Interviewer: The target is the HIRAN domain-containing protein from Finegoldia.

Target sequence: MADLTKKDDESLKNILIRNNRIENIPKSQGDIYLCECTLAHTTKIEKIEEVEASLKMGDKMIFYRELEDSSDHFAIRVETVNKIKLGYIPRQNNIVIARLMDAGKMIYGELSAKKLRGRWMRMNVKIFLHEI

Starting antibody Fv: VH: QVQLQESGPGLVKPSETLSLTCSISGVPIYLLYFSWIRQSPGKGLEWIGYITGSGITNYNPSLKSRLTISVDTSKNQFSLKITSVTAADTAVYYCASSNPGYFLGMFYWGQGTPVTVSS VL: EIVLTQSPATLSVSPGGRASLSCRASQSIGNYVSWYQQKPGQAPRLVIYGASRRATDISPRFSGSRSGTDFNLTISRMQSGDFAVYFCQQGKNHRVTFGQGTKLEIK

Designer: All structures and binding effects here are computed, not measured in a laboratory.

Interviewer: Numbering sequentially along each chain, what do heavy-chain S54T and light-chain R53E do?

Designer: Predicted binding is about unchanged, so the start remains the running best. The start has no reliable pose for comparison. In this variant, Thr54 in CDR-H2 hydrogen-bonds to the target's Tyr64, Glu79 and Lys83, partly through its own backbone, and rests against Tyr64 and Lys83. Glu53 in CDR-L2 makes no lasting contact.

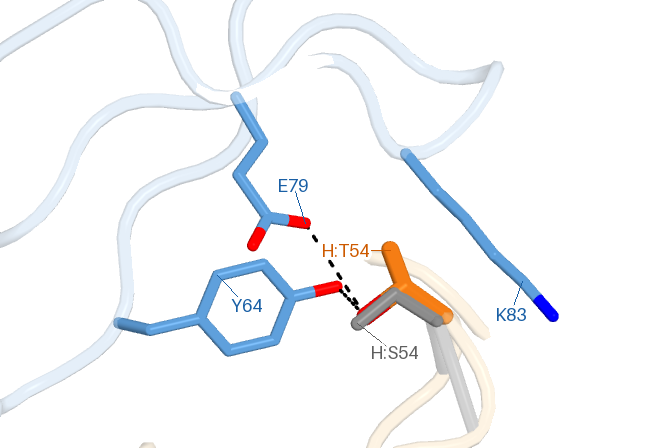
Heavy-chain S54T near the target's Tyr64, Glu79 and Lys83, with the old binder laid onto the new pose, the old side chain gray, the new one orange and target residues blue. Throughout, dashed lines are the polar contacts of just the one model drawn; a bond that most other predictions lack is treated as absent in the text.

Interviewer: What about heavy-chain Y30R with light-chain R53M?

Designer: The pair is predicted to weaken binding. It trades a CDR-H1 aromatic ring for a positive charge and removes a charge from CDR-L2. Neither version settles into a dependable pose, so contacts cannot say why.

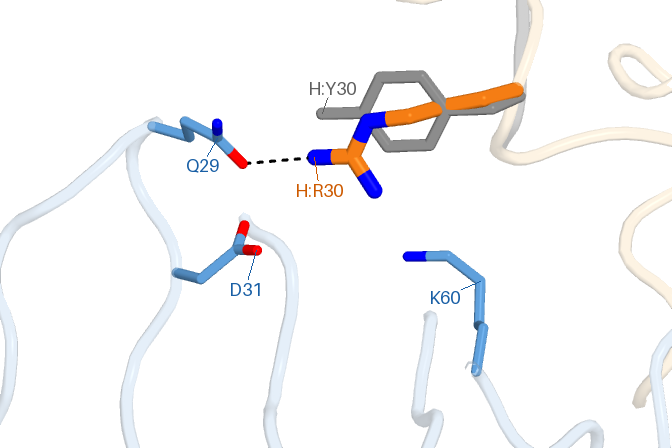
Heavy-chain Y30R near the target's Gln29, Asp31 and Lys60, with the old binder laid onto the new pose.

Interviewer: And Y30D with G101V, both heavy-chain?

Designer: This variant is predicted to bind worse than the start. Aspartate replaces the ring with a short acid, and valine restricts the CDR-H3 backbone where glycine leaves it free. Either could matter, but the pose remains uncertain.

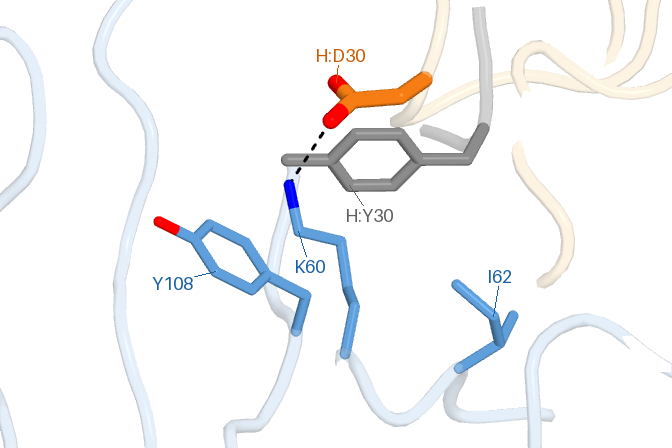
Heavy-chain Y30D with the target's Lys60, Ile62 and Tyr108.

Interviewer: How do heavy-chain P28R and P100K fare?

Designer: They are predicted to weaken binding. Long, positive side chains replace prolines in CDR-H1 and CDR-H3. That might loosen both loops, though there is no trustworthy pose to support the idea.

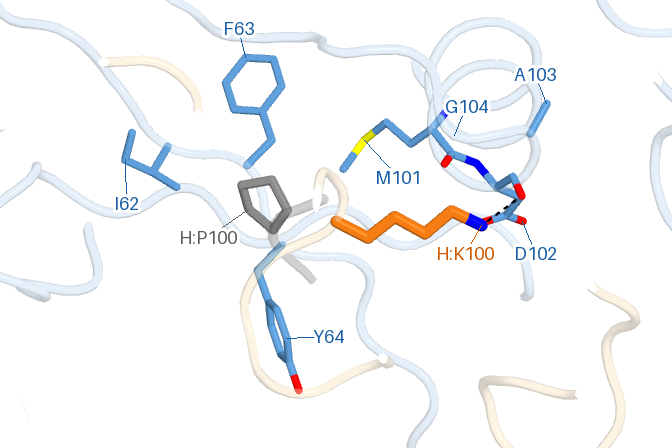
Heavy-chain P100K with target residues including Ile62, Phe63, Tyr64 and Asp102.

Interviewer: What happens with heavy-chain L31D and N99Y?

Designer: The antibody is predicted to bind worse. A hydrophobic CDR-H1 residue becomes charged, and a small CDR-H3 amide becomes a bulky ring. With the placement unresolved, I cannot separate their effects.

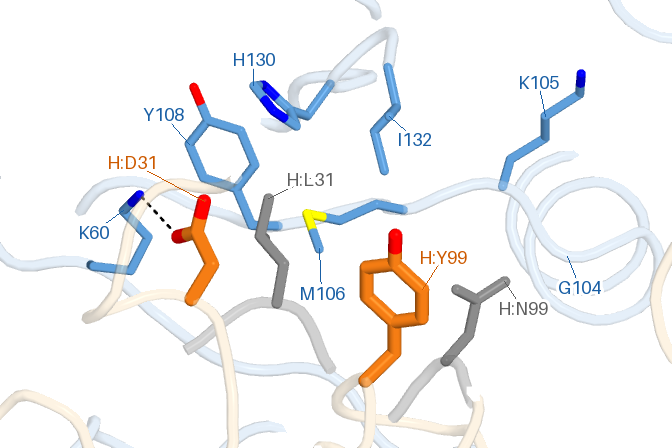
Heavy-chain L31D and N99Y with target residues including Gly104, Met106, Tyr108 and His130.

Interviewer: Take heavy-chain G101I and Y108I.

Designer: These CDR-H3 substitutions are predicted to weaken binding, again without a reliable pose. Both variants with a branched side chain at heavy-chain 101 fall behind, which may reflect a need for glycine, although each carries another substitution.

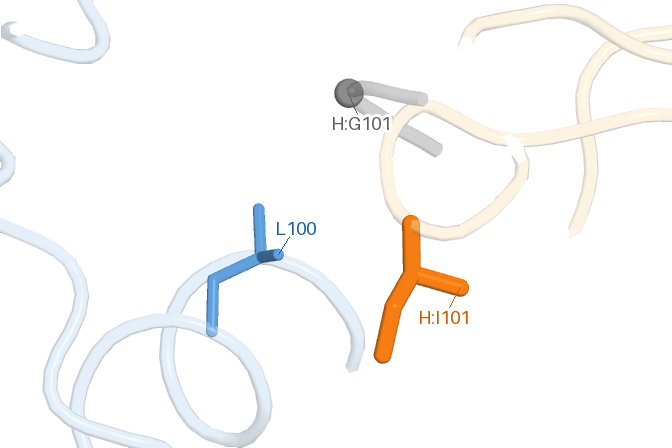
Heavy-chain G101I near the target's Leu100, with the old binder laid onto the new pose.

Interviewer: What of heavy-chain L31E and Y33N?

Designer: This variant is predicted to bind worse, so the start is still the running best. CDR-H1 gives up a leucine and a ring for polar side chains. Lost packing surface is a possible cause, but no dependable contacts are available.

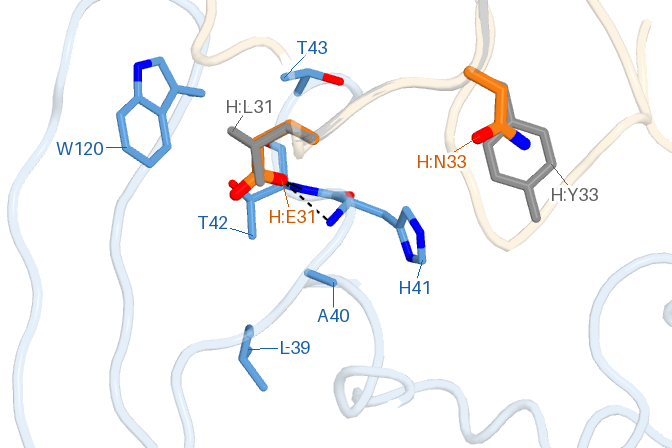
Heavy-chain L31E and Y33N near target residues including Leu39, His41 and Trp120, with the old binder laid onto the new pose.

Interviewer: What does heavy-chain Y50E do alongside light-chain R53N?

Designer: The combination is predicted to strengthen binding and becomes the running best. A defined pose emerges, with Glu50 in CDR-H2 forming a salt bridge to the target's Lys83, and Asn53 in CDR-L2 just grazing the target's Asp102. An acid suits that lysine. Removing the arginine may contribute, but the earlier variants with glutamate or methionine there suggest that removal is no guarantee.

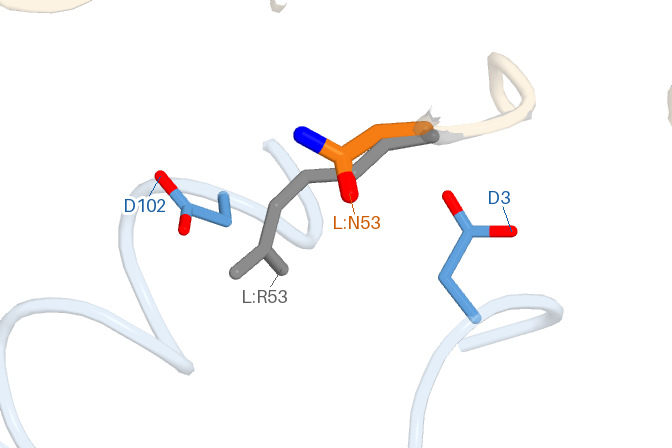
Light-chain R53N near the target's Asp3 and Asp102, with the old binder laid onto the new pose.

Interviewer: Building on that, what about heavy-chain Y30W and G53S?

Designer: This variant is predicted to bind better, and both substitutions carry forward. Tyr30 lies against the target's Lys60, while the larger Trp30 also covers the target's Ile62 and Tyr108. That broader packing on the strands is a plausible cause, though it is not isolated from G53S. Heavy-chain 53, in CDR-H2, has no steady contact before or after. Meanwhile, the target's Tyr64 loses light-chain Tyr32 and His94 as packing partners and gains heavy-chain Tyr33, which also hydrogen-bonds to it.

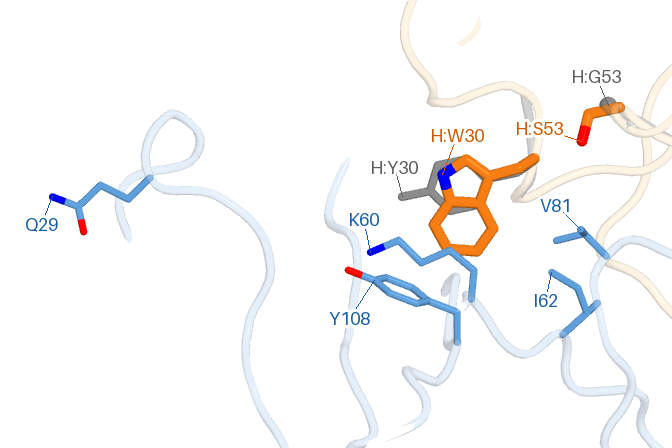
Heavy-chain Y30W and G53S with the target's Gln29, Lys60, Ile62, Val81 and Tyr108.

Interviewer: How about heavy-chain L31N and light-chain H94W?

Designer: They are predicted to weaken binding greatly. In the running best, Leu31 nestles against the target's Tyr108 and His130, and His94 in CDR-L3 brushes the target's Lys83. The variant has no reliable pose. Asparagine probably suits those rings less well than leucine, consistent with the earlier acids at heavy-chain 31, but the bulky tryptophan could also be responsible.

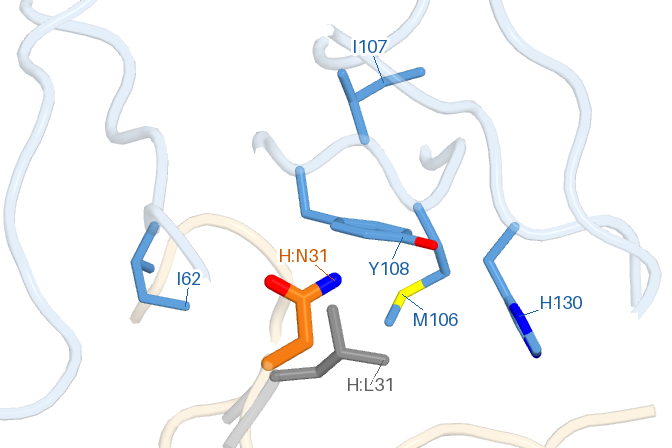
Heavy-chain L31N with the target's Ile62, Met106, Ile107, Tyr108 and His130.

Interviewer: And heavy-chain L104T with light-chain H94E?

Designer: The pair is predicted to strengthen binding, giving a new running best. Glu94 turns histidine's glancing contact with the target's Lys83 into a salt bridge. In CDR-H3, Leu104 only skims the target's Met101, and Thr104 has no steady contact. Heavy-chain Asn99 and Phe103 also gain packing on the target's Met106 and Ile62, respectively. The charge pairing may help, but so may the added CDR-H3 packing.

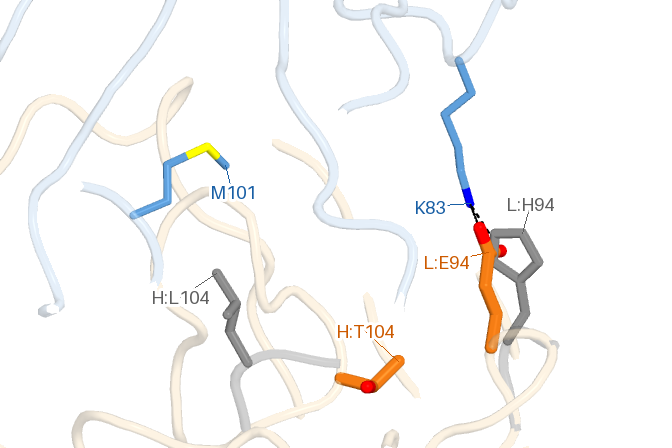
Light-chain H94E and heavy-chain L104T with the target's Lys83 and Met101.

Interviewer: What comes of heavy-chain S54D and light-chain G50E?

Designer: This variant is predicted to bind far worse. Ser54 hydrogen-bonds to the target's Asn82 and Val81 backbone, while Gly50 in CDR-L2 lightly touches the target's Leu67. With both acids, the pose becomes uncertain. Aspartate lacks the hydroxyl donor that serine and threonine share, and glutamate adds bulk and charge near an acidic target loop. Either might explain the loss.

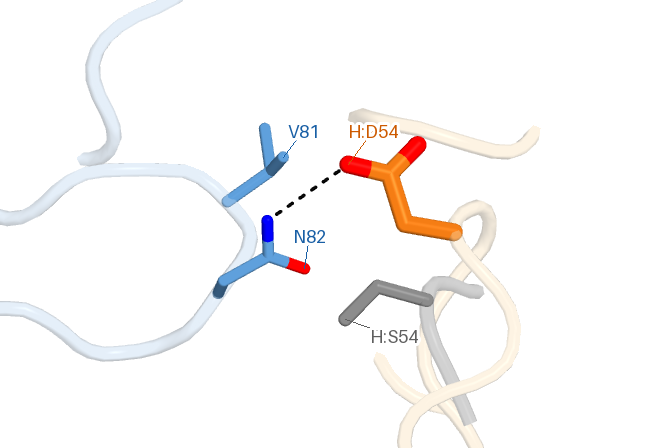
Heavy-chain S54D with the target's Val81 and Asn82.

Interviewer: Consider heavy-chain W30I and light-chain Y32S.

Designer: They are predicted to weaken binding sharply. Trp30 spans the target's Lys60, Ile62 and Tyr108. Tyr32 in CDR-L1 lies against the target's Leu67 and Glu68 and hydrogen-bonds to the Leu67 backbone. No dependable pose survives the change. Smaller side chains probably cannot cover the same surfaces, though I cannot tell which ring matters more.

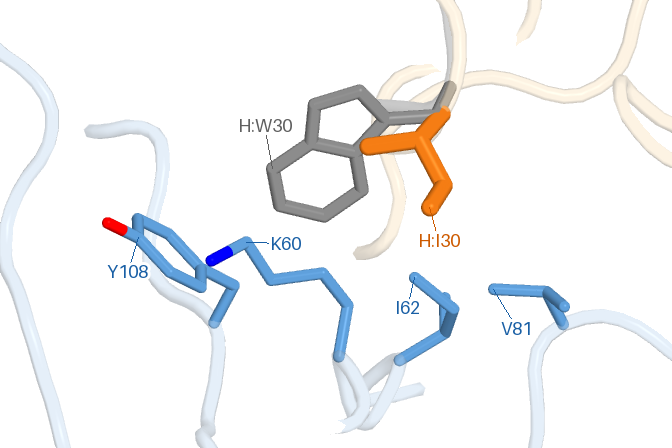
Heavy-chain W30I with the target's Lys60, Ile62, Val81 and Tyr108.

Interviewer: What about heavy-chain L32F and light-chain N31G?

Designer: The variant is predicted to bind about as well as the running best, which stays. Phe32 in CDR-H1 presses on the target's Met106, which Leu32 hardly reaches, but heavy-chain Val27 and Asn99 lose their packing there, perhaps cancelling any gain. Gly31 in CDR-L1 keeps Asn31's hydrogen bond to the target's Leu67, since that bond joins backbones and needs no side chain.

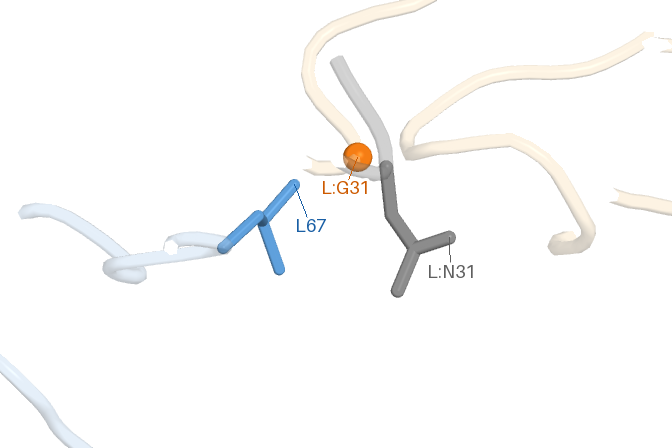
Light-chain N31G with the target's Leu67.

Interviewer: How do heavy-chain I56D and P100R compare?

Designer: Together they are predicted to weaken binding. Ile56 in CDR-H2 contacts the target's Asn82 and Lys83, whereas Asp56 keeps only Lys83, without a salt bridge. Pro100 sits on the target's Met106, but Arg100 instead lies against the target's Ile62 and hydrogen-bonds to its Val81 backbone.

Elsewhere, heavy-chain Leu31 and Tyr102 gain packing on the target's Met106 and Met101, respectively. However, heavy-chain Tyr33 leaves the target's Lys83, and heavy-chain Ser54 and Gly101 lose their hydrogen bonds to the target's Asn82 and Phe63. Proline may hold CDR-H3 in a useful shape, which would also fit the earlier lysine variant.

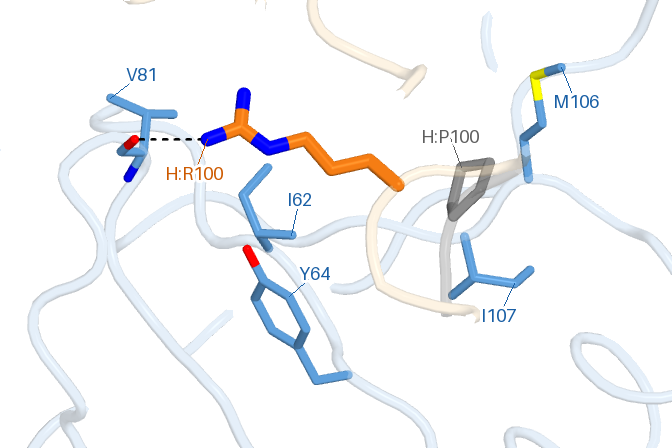
Heavy-chain P100R with the target's Ile62, Tyr64, Val81, Met106 and Ile107.

Interviewer: And light-chain Y32I with K92P?

Designer: That variant is predicted to bind much worse. Ile32 still touches the target's Leu67, but loses tyrosine's hydrogen bond and its contact with the target's Glu68. Pro92 in CDR-L3 gives up Lys92's salt bridge to Glu68 and makes no steady contact. Heavy-chain Gly101 also loses its backbone bond to the target's Arg65, and heavy-chain Tyr102 loses its packing on Leu67 and its hydrogen bond to the target's Asp102. The light-chain grip on this loop may therefore help position CDR-H3.

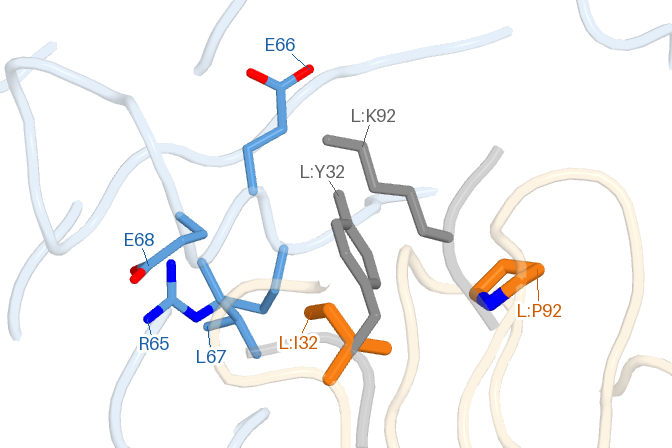
Light-chain Y32I and K92P with the target's Arg65, Glu66, Leu67 and Glu68.

Interviewer: What do heavy-chain N99H and Y102H do?

Designer: They are predicted to weaken binding. His99 keeps asparagine's hydrogen bond to the target's Gly104 backbone and its packing on Met106, and adds packing on Gly104. Tyr102 rests against the target's Arg65, Leu67 and Asp102 and hydrogen-bonds to Asp102, but His102 holds none of these. Heavy-chain Phe103 also leaves the target's Ile62. The shorter reach of His102 seems the likelier cause, though it is not tested alone.

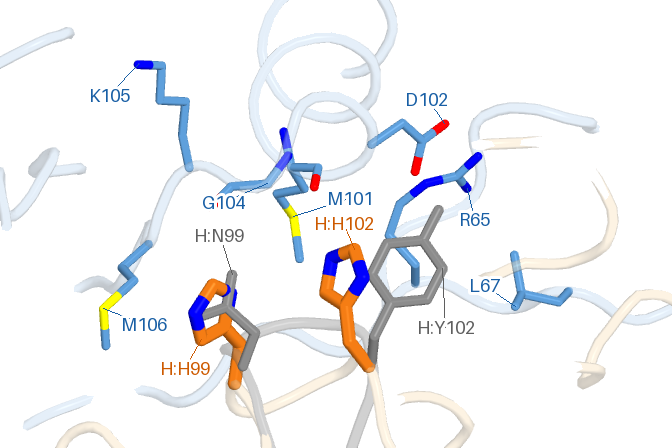
Heavy-chain Y102H and N99H with target residues including Arg65, Leu67, Asp102, Gly104 and Met106.

Interviewer: Which design comes out best overall?

Designer: The one with heavy-chain Y30W, Y50E, G53S and L104T, plus light-chain R53N and H94E. It has a confidently modelled interface and is predicted to bind far better than the start.

Final sequence: VH: QVQLQESGPGLVKPSETLSLTCSISGVPIWLLYFSWIRQSPGKGLEWIGEITSSGITNYNPSLKSRLTISVDTSKNQFSLKITSVTAADTAVYYCASSNPGYFTGMFYWGQGTPVTVSS VL: EIVLTQSPATLSVSPGGRASLSCRASQSIGNYVSWYQQKPGQAPRLVIYGASNRATDISPRFSGSRSGTDFNLTISRMQSGDFAVYFCQQGKNERVTFGQGTKLEIK

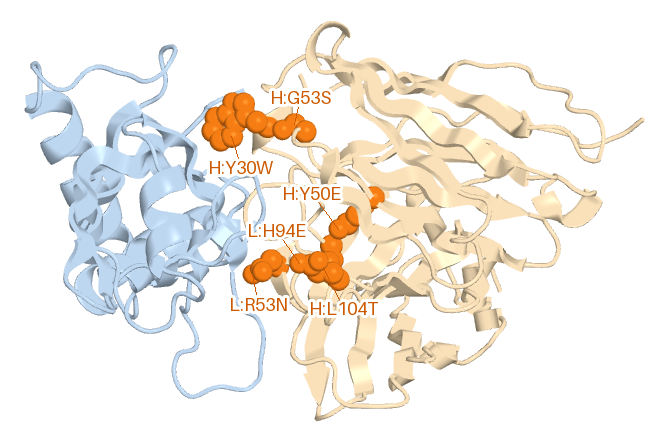
The whole final complex, with the target pale blue, the binder pale orange and side chains that differ from the start as orange spheres.

Interviewer: What does this target want from a binder?

Designer: The predictions favor broad, nonpolar packing on its strands: heavy-chain Trp30 over Lys60, Ile62 and Tyr108, heavy-chain Leu31 against Tyr108 and His130, and heavy-chain Tyr33 and Phe103 against Tyr64. In CDR-H3, they favor Asn99 and Pro100 on the target's Met106, Gly101 pairing with the backbone of the target's Phe63 and Arg65, and Tyr102 reaching the target's Leu67 and Asp102.

Around this, they favor matched charges and hydrogen bonds. The target's Lys83 pairs with light-chain Glu94, while its earlier bridge to heavy-chain Glu50 is not among the final contacts. Heavy-chain Ser54 and Ile56 offer a hydroxyl and packing to the target's Asn82. The target's loop from Leu67 to Asp69 takes light-chain Tyr32 and the positive light-chain Lys92 and Arg66.

They disfavor shrinking the contacting aromatic rings, making heavy-chain 31 polar, replacing heavy-chain Pro100 or Gly101, and adding acids at heavy-chain 54 and light-chain 50 together. Every substitution comes paired with another, so these preferences for individual positions remain inferences.